User: A tyrosine flanked by basic and hydrophobic residues marks the site on this target, a HEPN domain-containing protein from Chloroflexota. How does a 68-residue minibinder fit there?

Target sequence: MKENARFLLDKAQQAIGAAESLLRDGYRDFSAGRAYYAMFYTAEALLAEKELEFKKHVGVHRAFAEHYIKPRIFDKKYYQWLVATFNSRLVGDYAIRTEFDDDEVQGWIEQAKEFLNKAREFLENDPAGIREQSV

Starting binder: MPPIEDLSDEEKEAAMREALEILRNGPPGDRRAAFMYYVNLYLEVEDETPEVDRLVDEFYEVLDEIDR

Folding the sequences together gives this model.
Amino acid sequence: MKENARFLLDKAQQAIGAAESLLRDGYRDFSAGRAYYAMFYTAEALLAEKELEFKKHVGVHRAFAEHYIKPRIFDKKYYQWLVATFNSRLVGDYAIRTEFDDDEVQGWIEQAKEFLNKAREFLENDPAGIREQSV
Amino acid sequence: MPPIEDLSDEEKEAAMREALEILRNGPPGDRRAAFMYYVNLYLEVEDETPEVDRLVDEFYEVLDEIDR
Repeated sequence: MKENARFLLDKAQQAIGAAESLLRDGYRDFSAGRAYYAMFYTAEALLAEKELEFKKHVGVHRAFAEHYIKPRIFDKKYYQWLVATFNSRLVGDYAIRTEFDDDEVQGWIEQAKEFLNKAREFLENDPAGIREQSV
Repeated sequence: MPPIEDLSDEEKEAAMREALEILRNGPPGDRRAAFMYYVNLYLEVEDETPEVDRLVDEFYEVLDEIDR
């Protein structure tokens, strides 16, 4: 695994921790934002392994789809999650002042964890360490 | 609606265009479904023709408009 990819996976892990802390403290919108960035850093890490980087979110989203989703290396759900969480109004529905439900944000945190774990497994080929810690 | 895998490339492009119209101008309650339909269509398009590139650019413009 390239060093830049490892750094981005570590940032994704930190973003998950921040999202959990923010949700616990009642900051749902900020927590949702951190859940998105956990997925975004994960996608960037996968692209960094191919020596690809982009300045805009749309560039990362398109390259992730092109290099990992359309070739069916990763399940299309990871792209759906990344793009859905990018625009919180589409995920959280209609009203300007609608707050997210805690269960919705918790679900996005779990999705970010799953995506990060899959990306780490793909790049490292060492899932046994993570599994042993979670038991 | 027919399964996306049964659509021709032209039909996928037309459906993406319709999904974007719903996102931009449709009832707020339909936006999530239209968003997911657009995404699933995009992921099944193999040829990123100039029209597909334009539709992707429009998608992100629509997302920015909704955030207002």

Model: The binder's second and third helices lie against that tyrosine, the target's Tyr79, and nearby Val83 and Leu90. Its acidic residues meet the target's Arg62, Lys70 and Arg72. All structures and outcomes here are computed predictions and may not reflect real binding.

User: Would I regret ordering the binder with Asp53 to Tyr, Tyr60 to Leu and Leu63 to Gln?

Model: Probably; predicted binding gets much worse. Originally, Asp53 forms a salt bridge with the target's Arg62, while Tyr60 and Leu63 hydrogen-bond to its His61 and Asn87. The variant has no reliable placement, so the mutations cannot be judged separately.

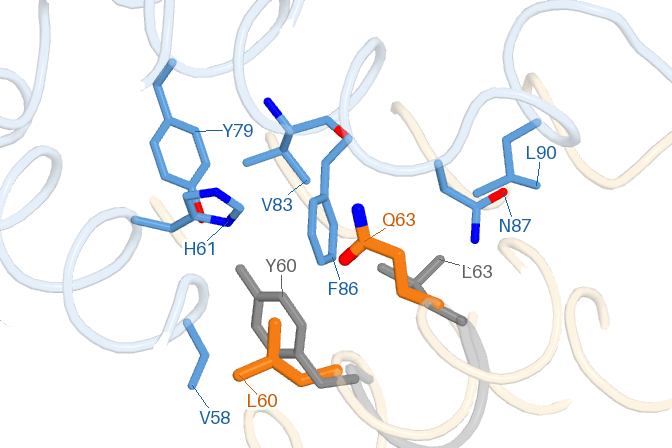
Tyr60 to Leu and Leu63 to Gln on the earlier pose near His61, Phe86 and Asn87, with old side chains gray, new ones orange and target residues blue. In every panel, a dashed line is a polar contact in that particular model; a bond that most other predictions lack is treated as absent in the text.

User: Are Gly29 to Val and Glu48 to Gln predicted to strengthen or weaken binding?

Model: They are predicted to weaken it. The binder's loop residue Glu48 pairs with the target's Arg62 and Lys70, whereas neutral Gln only grazes Lys70. Val29 finds no lasting partner, and the binder shifts. The missing charge is a plausible cause.

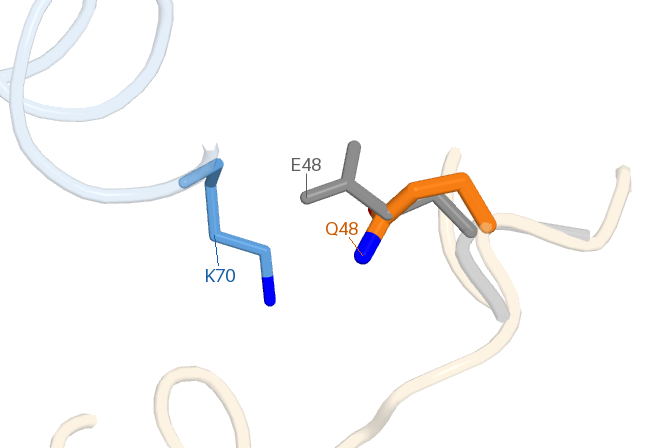
Glu48 to Gln beside the target's Lys70, with the old binder laid onto the new pose.

User: Relative to the running best, still the starting design, is Glu48 to Ala alone tighter or looser?

Model: Looser, by prediction. Ala loses the salt bridges, and the binder's Asp57 replaces Asp53 at the target's Arg62. This suggests that an acid at position 48 helps secure the basic patch.

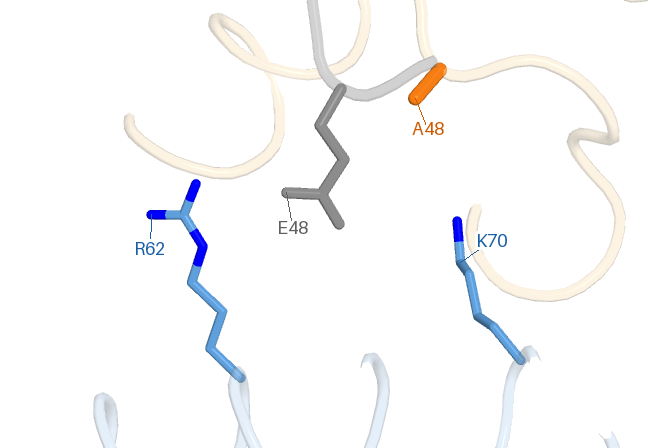
Glu48 to Ala near the target's Arg62 and Lys70.

User: Would I regret Phe35 to Ile, Tyr38 to Phe and Leu63 to Val?

Model: Probably; binding is expected to worsen. Position 35 trades the target's Val83, Ala84 and Leu90 for Asn87, and Val63 rests against its Phe86 and Leu90. Neither ring at 38 makes lasting contact. The binder shifts, breaking the backbone hydrogen bond from its Val45 to the target's Lys70.

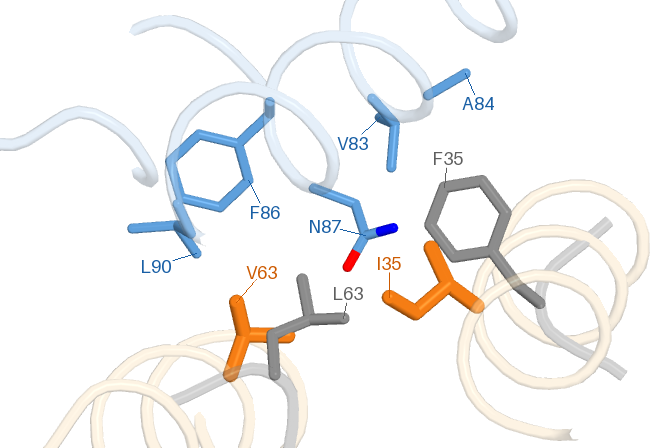
Leu63 to Val and Phe35 to Ile near the target's Val83, Phe86, Asn87 and Leu90.

User: Do Arg32 to Lys and Tyr42 to Glu strengthen or weaken binding?

Model: They are predicted to weaken it greatly, leaving no dependable pose. The binder's Arg32 only brushes the target's Asp93, but Tyr42 lies against its Lys70 and Tyr79. Replacing that broad ring with a charge is the likelier problem.

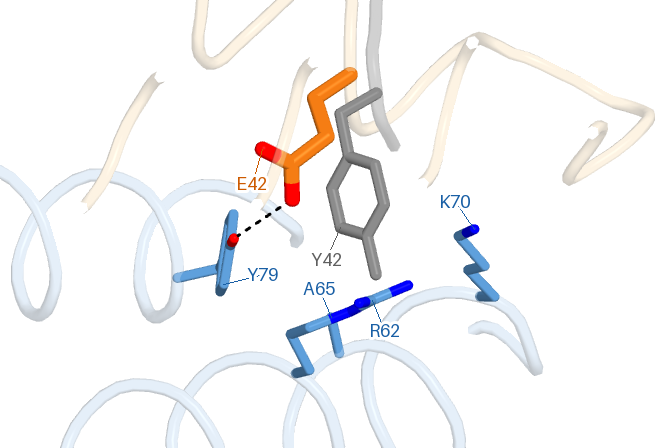
Tyr42 to Glu near the target's Lys70 and Tyr79.

User: Is the variant with Arg31 to Glu, Arg32 to Ile and Glu44 to Tyr tighter or looser?

Model: Much looser in the model, with no trustworthy placement. The binder's Glu44 can no longer form its salt bridge with the target's Arg72. The arginines contribute little direct contact, so the contacts hardly explain so large a drop.

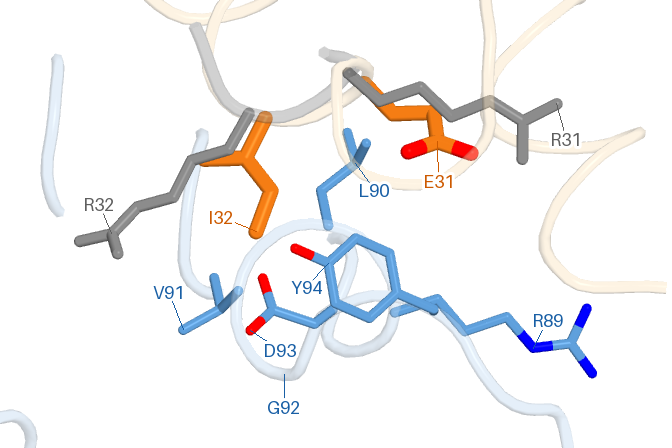
Arg32 to Ile and Arg31 to Glu on the earlier pose, near the target's Asp93 and Tyr94.

User: Is Ile66 to Leu something I'd regret ordering?

Model: No, predicted binding improves, and this becomes the running best. Near the end of the binder's third helix, Ile touches the target's Leu90; Leu instead meets Arg89 and makes a backbone hydrogen bond with it. Leucine branches farther from the backbone and generally suits helices better, which may help.

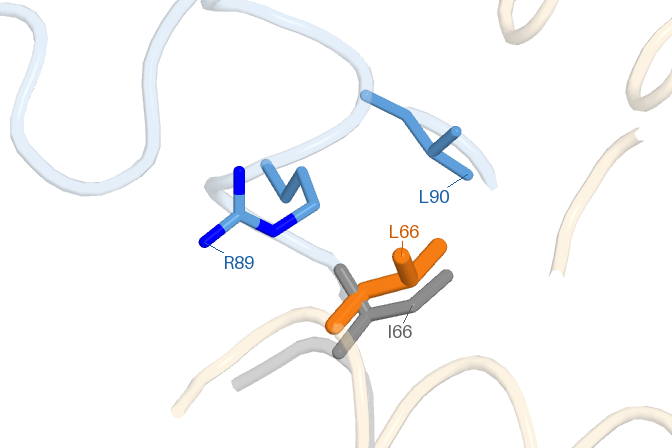
Ile66 to Leu beside the target's Arg89 and Leu90.

User: On that background, do Phe35 to Ile and Leu63 to Val strengthen or weaken binding?

Model: They are predicted to strengthen it, and both carry forward. Ile35 again moves to the target's Asn87, while Val63 touches Asn87 and Leu90. The binder's Arg32 and Val39 gain the target's Val91 and Val83, so smaller side chains may let the helices settle differently. The earlier variant with this pair had Phe38 and lacked Leu66; either difference could explain the reversal.

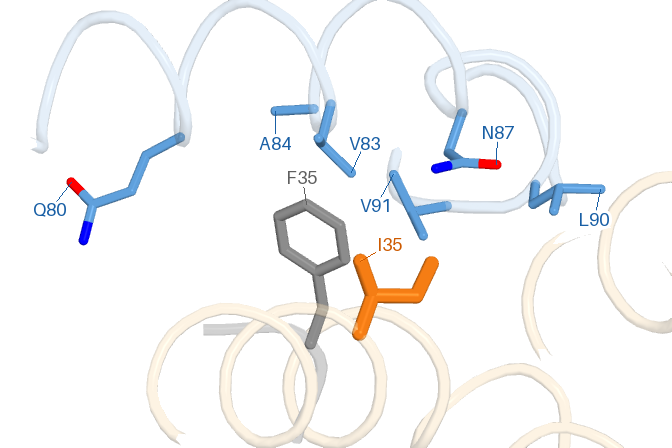
Phe35 to Ile near the target's Val83, Asn87 and Leu90.

User: Tighter or looser with Tyr60 to His and Asp67 to Tyr?

Model: Much looser, as modelled. His60 hydrogen-bonds to the target's Tyr79 instead of His61 and leaves its Phe86, while position 67 stays against its Leu90. The binder shifts, and its Tyr42 and Val45 lose their backbone bonds to the target's Lys70. Histidine may be too short to fill tyrosine's role.

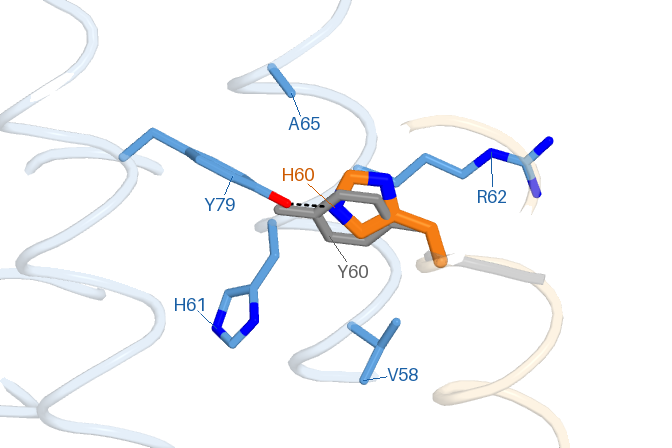
Tyr60 to His near the target's His61, Arg62 and Tyr79, with the old binder laid onto the new pose.

User: Would I regret Arg32 to Lys, Val39 to Ile and Leu43 to Ile?

Model: No, binding is expected to improve, making this the running best. Lys32 keeps the target's Val91, and Ile39 keeps its Tyr79, Gln80 and Val83. Position 43 stays on the target's Tyr79 but exchanges Ile69 for Lys76 and Gln80. The binder's Ile35 also reaches the target's Leu90 and Val91. A snugger hydrophobic fit along the second helix is plausible, though no mutation earns the credit alone.

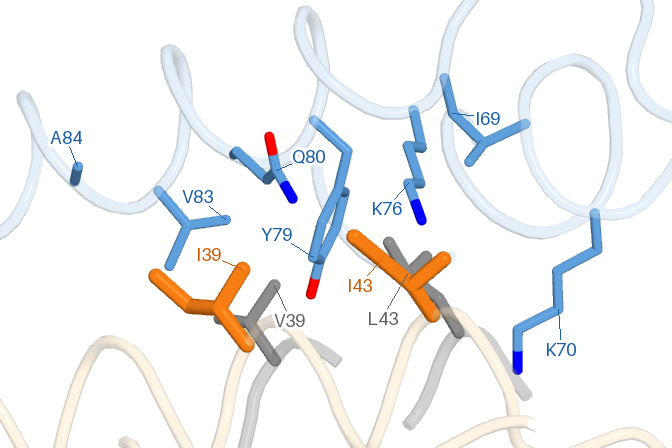
Leu43 to Ile and Val39 to Ile near the target's Lys76, Tyr79, Gln80 and Val83.

User: Does Asn40 to His strengthen or weaken binding?

Model: It is predicted to weaken it sharply. The binder's Asn40 hydrogen-bonds to the target's Gln80, while His makes no lasting contact. The small amide apparently has a reach and geometry that the ring cannot reproduce.

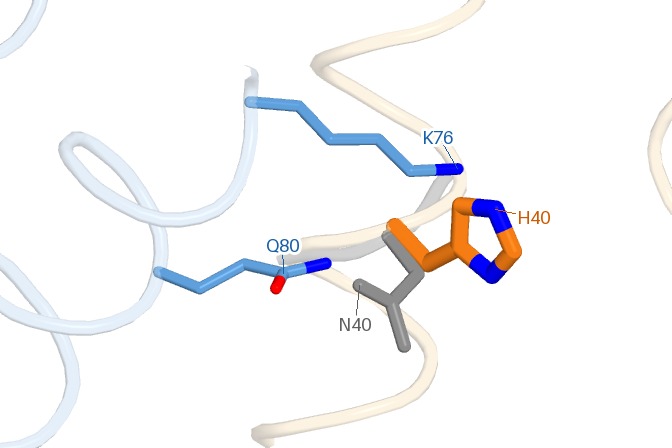
Asn40 to His near the target's Lys76 and Gln80.

User: Is the variant with Val56 to Thr and Phe59 to Leu tighter or looser?

Model: Far looser, by prediction. Thr56 still touches the target's Arg62, and Leu59 loses only faint contacts with its Val83 and Asn87. However, the binder's Ile35 comes off the target's Leu90 and Val91. These third-helix positions may support the fit indirectly.

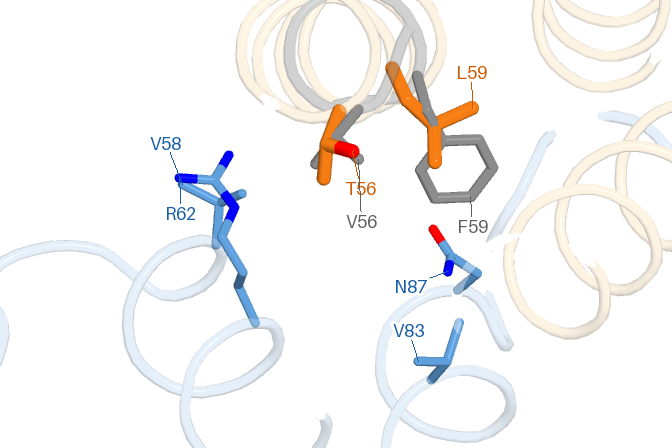
Val56 to Thr and Phe59 to Leu near the target's Arg62, Val83 and Asn87.

User: Would I regret Arg31 to Asn with Ile39 to Tyr?

Model: Probably; predicted binding falls steeply, and the pose becomes uncertain. The binder's Arg31 only skims the target's Leu90, but Ile39 nestles among its Tyr79, Gln80 and Val83. A tyrosine may be too bulky there.

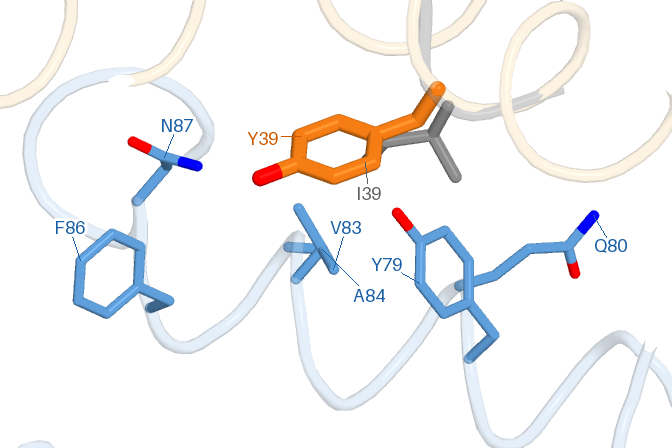
Ile39 to Tyr on the earlier pose, near the target's Tyr79, Gln80 and Val83.

User: Do Ile35 to Leu, Ile43 to Gln and Leu66 to Ile strengthen or weaken binding?

Model: They are predicted to weaken it greatly, with no credible pose. The binder's Ile35 and Leu66 both touch the target's Leu90 in the running best, and Ile43 leans on its Tyr79. Altered branching, added polarity or both could disturb this hydrophobic surface.

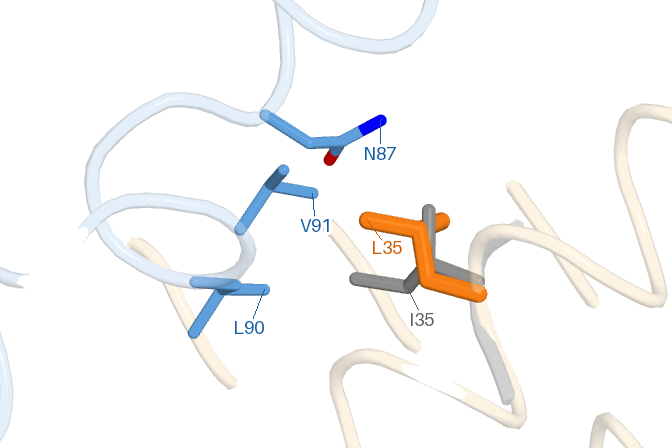
Ile35 to Leu on the earlier pose, near the target's Asn87, Leu90 and Val91.

User: Tighter or looser with Glu44 to Pro, Val56 to Thr and Leu66 to Gln?

Model: Much looser in the model, which cannot place it reliably. Proline removes the acid that now pairs with the target's Lys76 and could distort the binder's second helix. The other mutations put polar groups where hydrophobic ones meet the target's Arg62 and Leu90. Any could contribute.

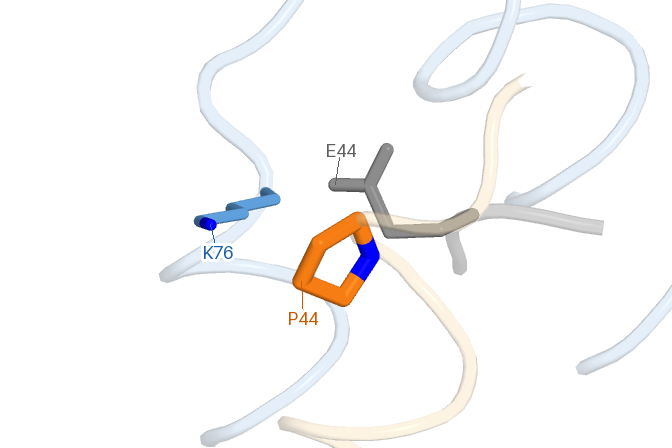
Glu44 to Pro beside the target's Lys76.

User: Would I regret Met36 to Ala, Ile39 to Phe and Tyr42 to Trp?

Model: Probably; expected binding is far worse. Trp42 extends its reach to the target's Arg62, Ala65 and Glu66, but Phe39 loses its Gln80, and position 36 remains marginal. The binder shifts, pulling its Ile35 off the target's Leu90 and Val91. Larger rings may gain local contact at the expense of the wider fit.

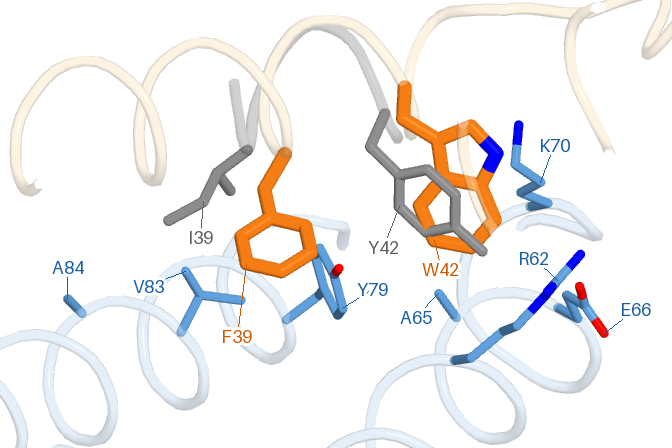
Tyr42 to Trp and Ile39 to Phe near the target's Glu66, Lys70, Tyr79 and Val83.

User: Do Met36 to Ser and Val63 to Trp strengthen or weaken binding?

Model: They are predicted to weaken it substantially. Ser36 loses methionine's light contacts, and position 63 leaves the target's Asn87 and Leu90 for Val58, Val83 and Phe86. The binder's Tyr42 also loses the target's Tyr79. Tryptophan's bulk may disrupt the seating.

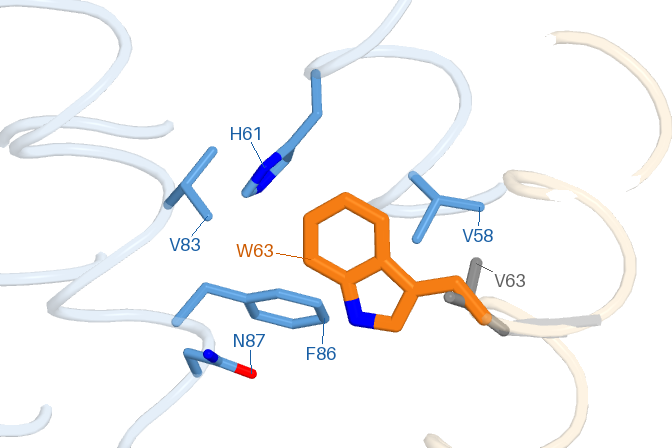
Val63 to Trp near the target's Val58, Val83 and Phe86, with the old binder laid onto the new pose.

User: Is the variant with Arg31 to Lys, Glu48 to Pro and Tyr60 to Phe tighter or looser?

Model: Far looser, as predicted. Lys31 reaches the target's Tyr94, but Pro48 abandons the salt bridges to its Arg62 and Lys70. Phe60 lacks the hydroxyl suited to bonding with the target's His61, and the binder shifts. Both losses probably matter.

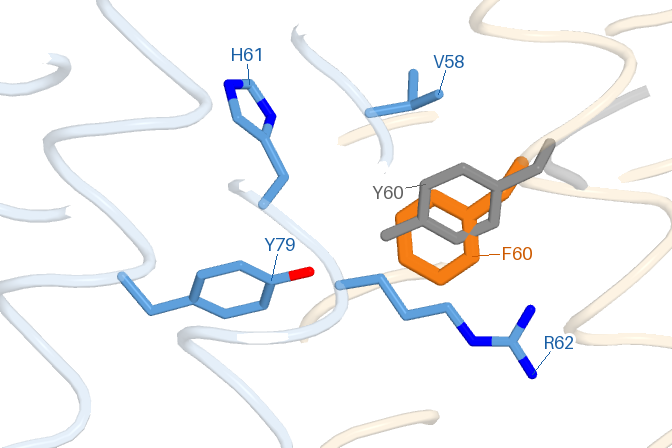
Tyr60 to Phe near the target's Val58, His61 and Arg62, with the old binder laid onto the new pose.

User: Is Tyr42 to Gln something I'd regret ordering?

Model: Probably; predicted binding gets much worse. Gln hydrogen-bonds to the target's Tyr79 but gives up the ring's packing and the backbone bond with its Lys70. The binder's Glu48 also ends up near the target's like-charged Glu66. The new bond apparently cannot replace the aromatic surface.

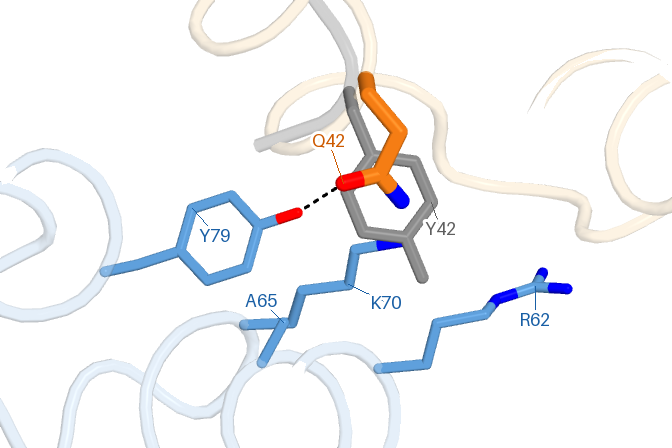
Tyr42 to Gln near the target's Lys70 and Tyr79.

User: Which design is best overall?

Model: The one carrying Lys32, Ile35, Ile39, Ile43, Val63 and Leu66. It is predicted to bind far better than the start, with a confidently modelled interface.

Final binder: MPPIEDLSDEEKEAAMREALEILRNGPPGDRKAAIMYYINLYIEVEDETPEVDRLVDEFYEVVDELDR

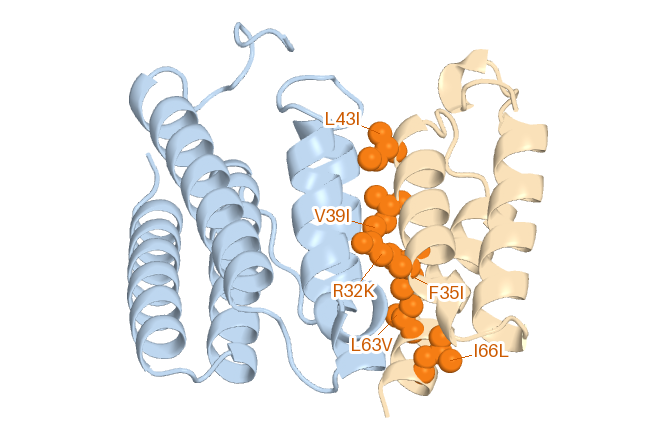
The final complex, with the target pale blue, the binder pale orange and side chains that differ from the start as orange spheres.

User: What does this target want from a binder?

Model: The predictions favor compact hydrophobic side chains along the target's helix: binder Ile39 and Ile43 around its Tyr79 and Gln80, and Ile35, Val63 and Leu66 around its Leu90. Of the gains, only Leu66 is isolated.

They also favor binder Tyr42 against the target's Lys70 and Tyr79, Asn40 bonded to its Gln80, and Glu48 pairing with its Arg62 and Lys70, each supported by a single mutation. Evidence is less direct for binder Tyr60 at the target's His61 and for acids at 44 and 53 facing its Lys76 and Arg62.

They argue against neutralizing binder position 48, replacing Asn40 with His or swapping Tyr42 for a small polar residue. More tentatively, they discourage large rings at 39 and 63 and polar substitutions at the hydrophobic contacts.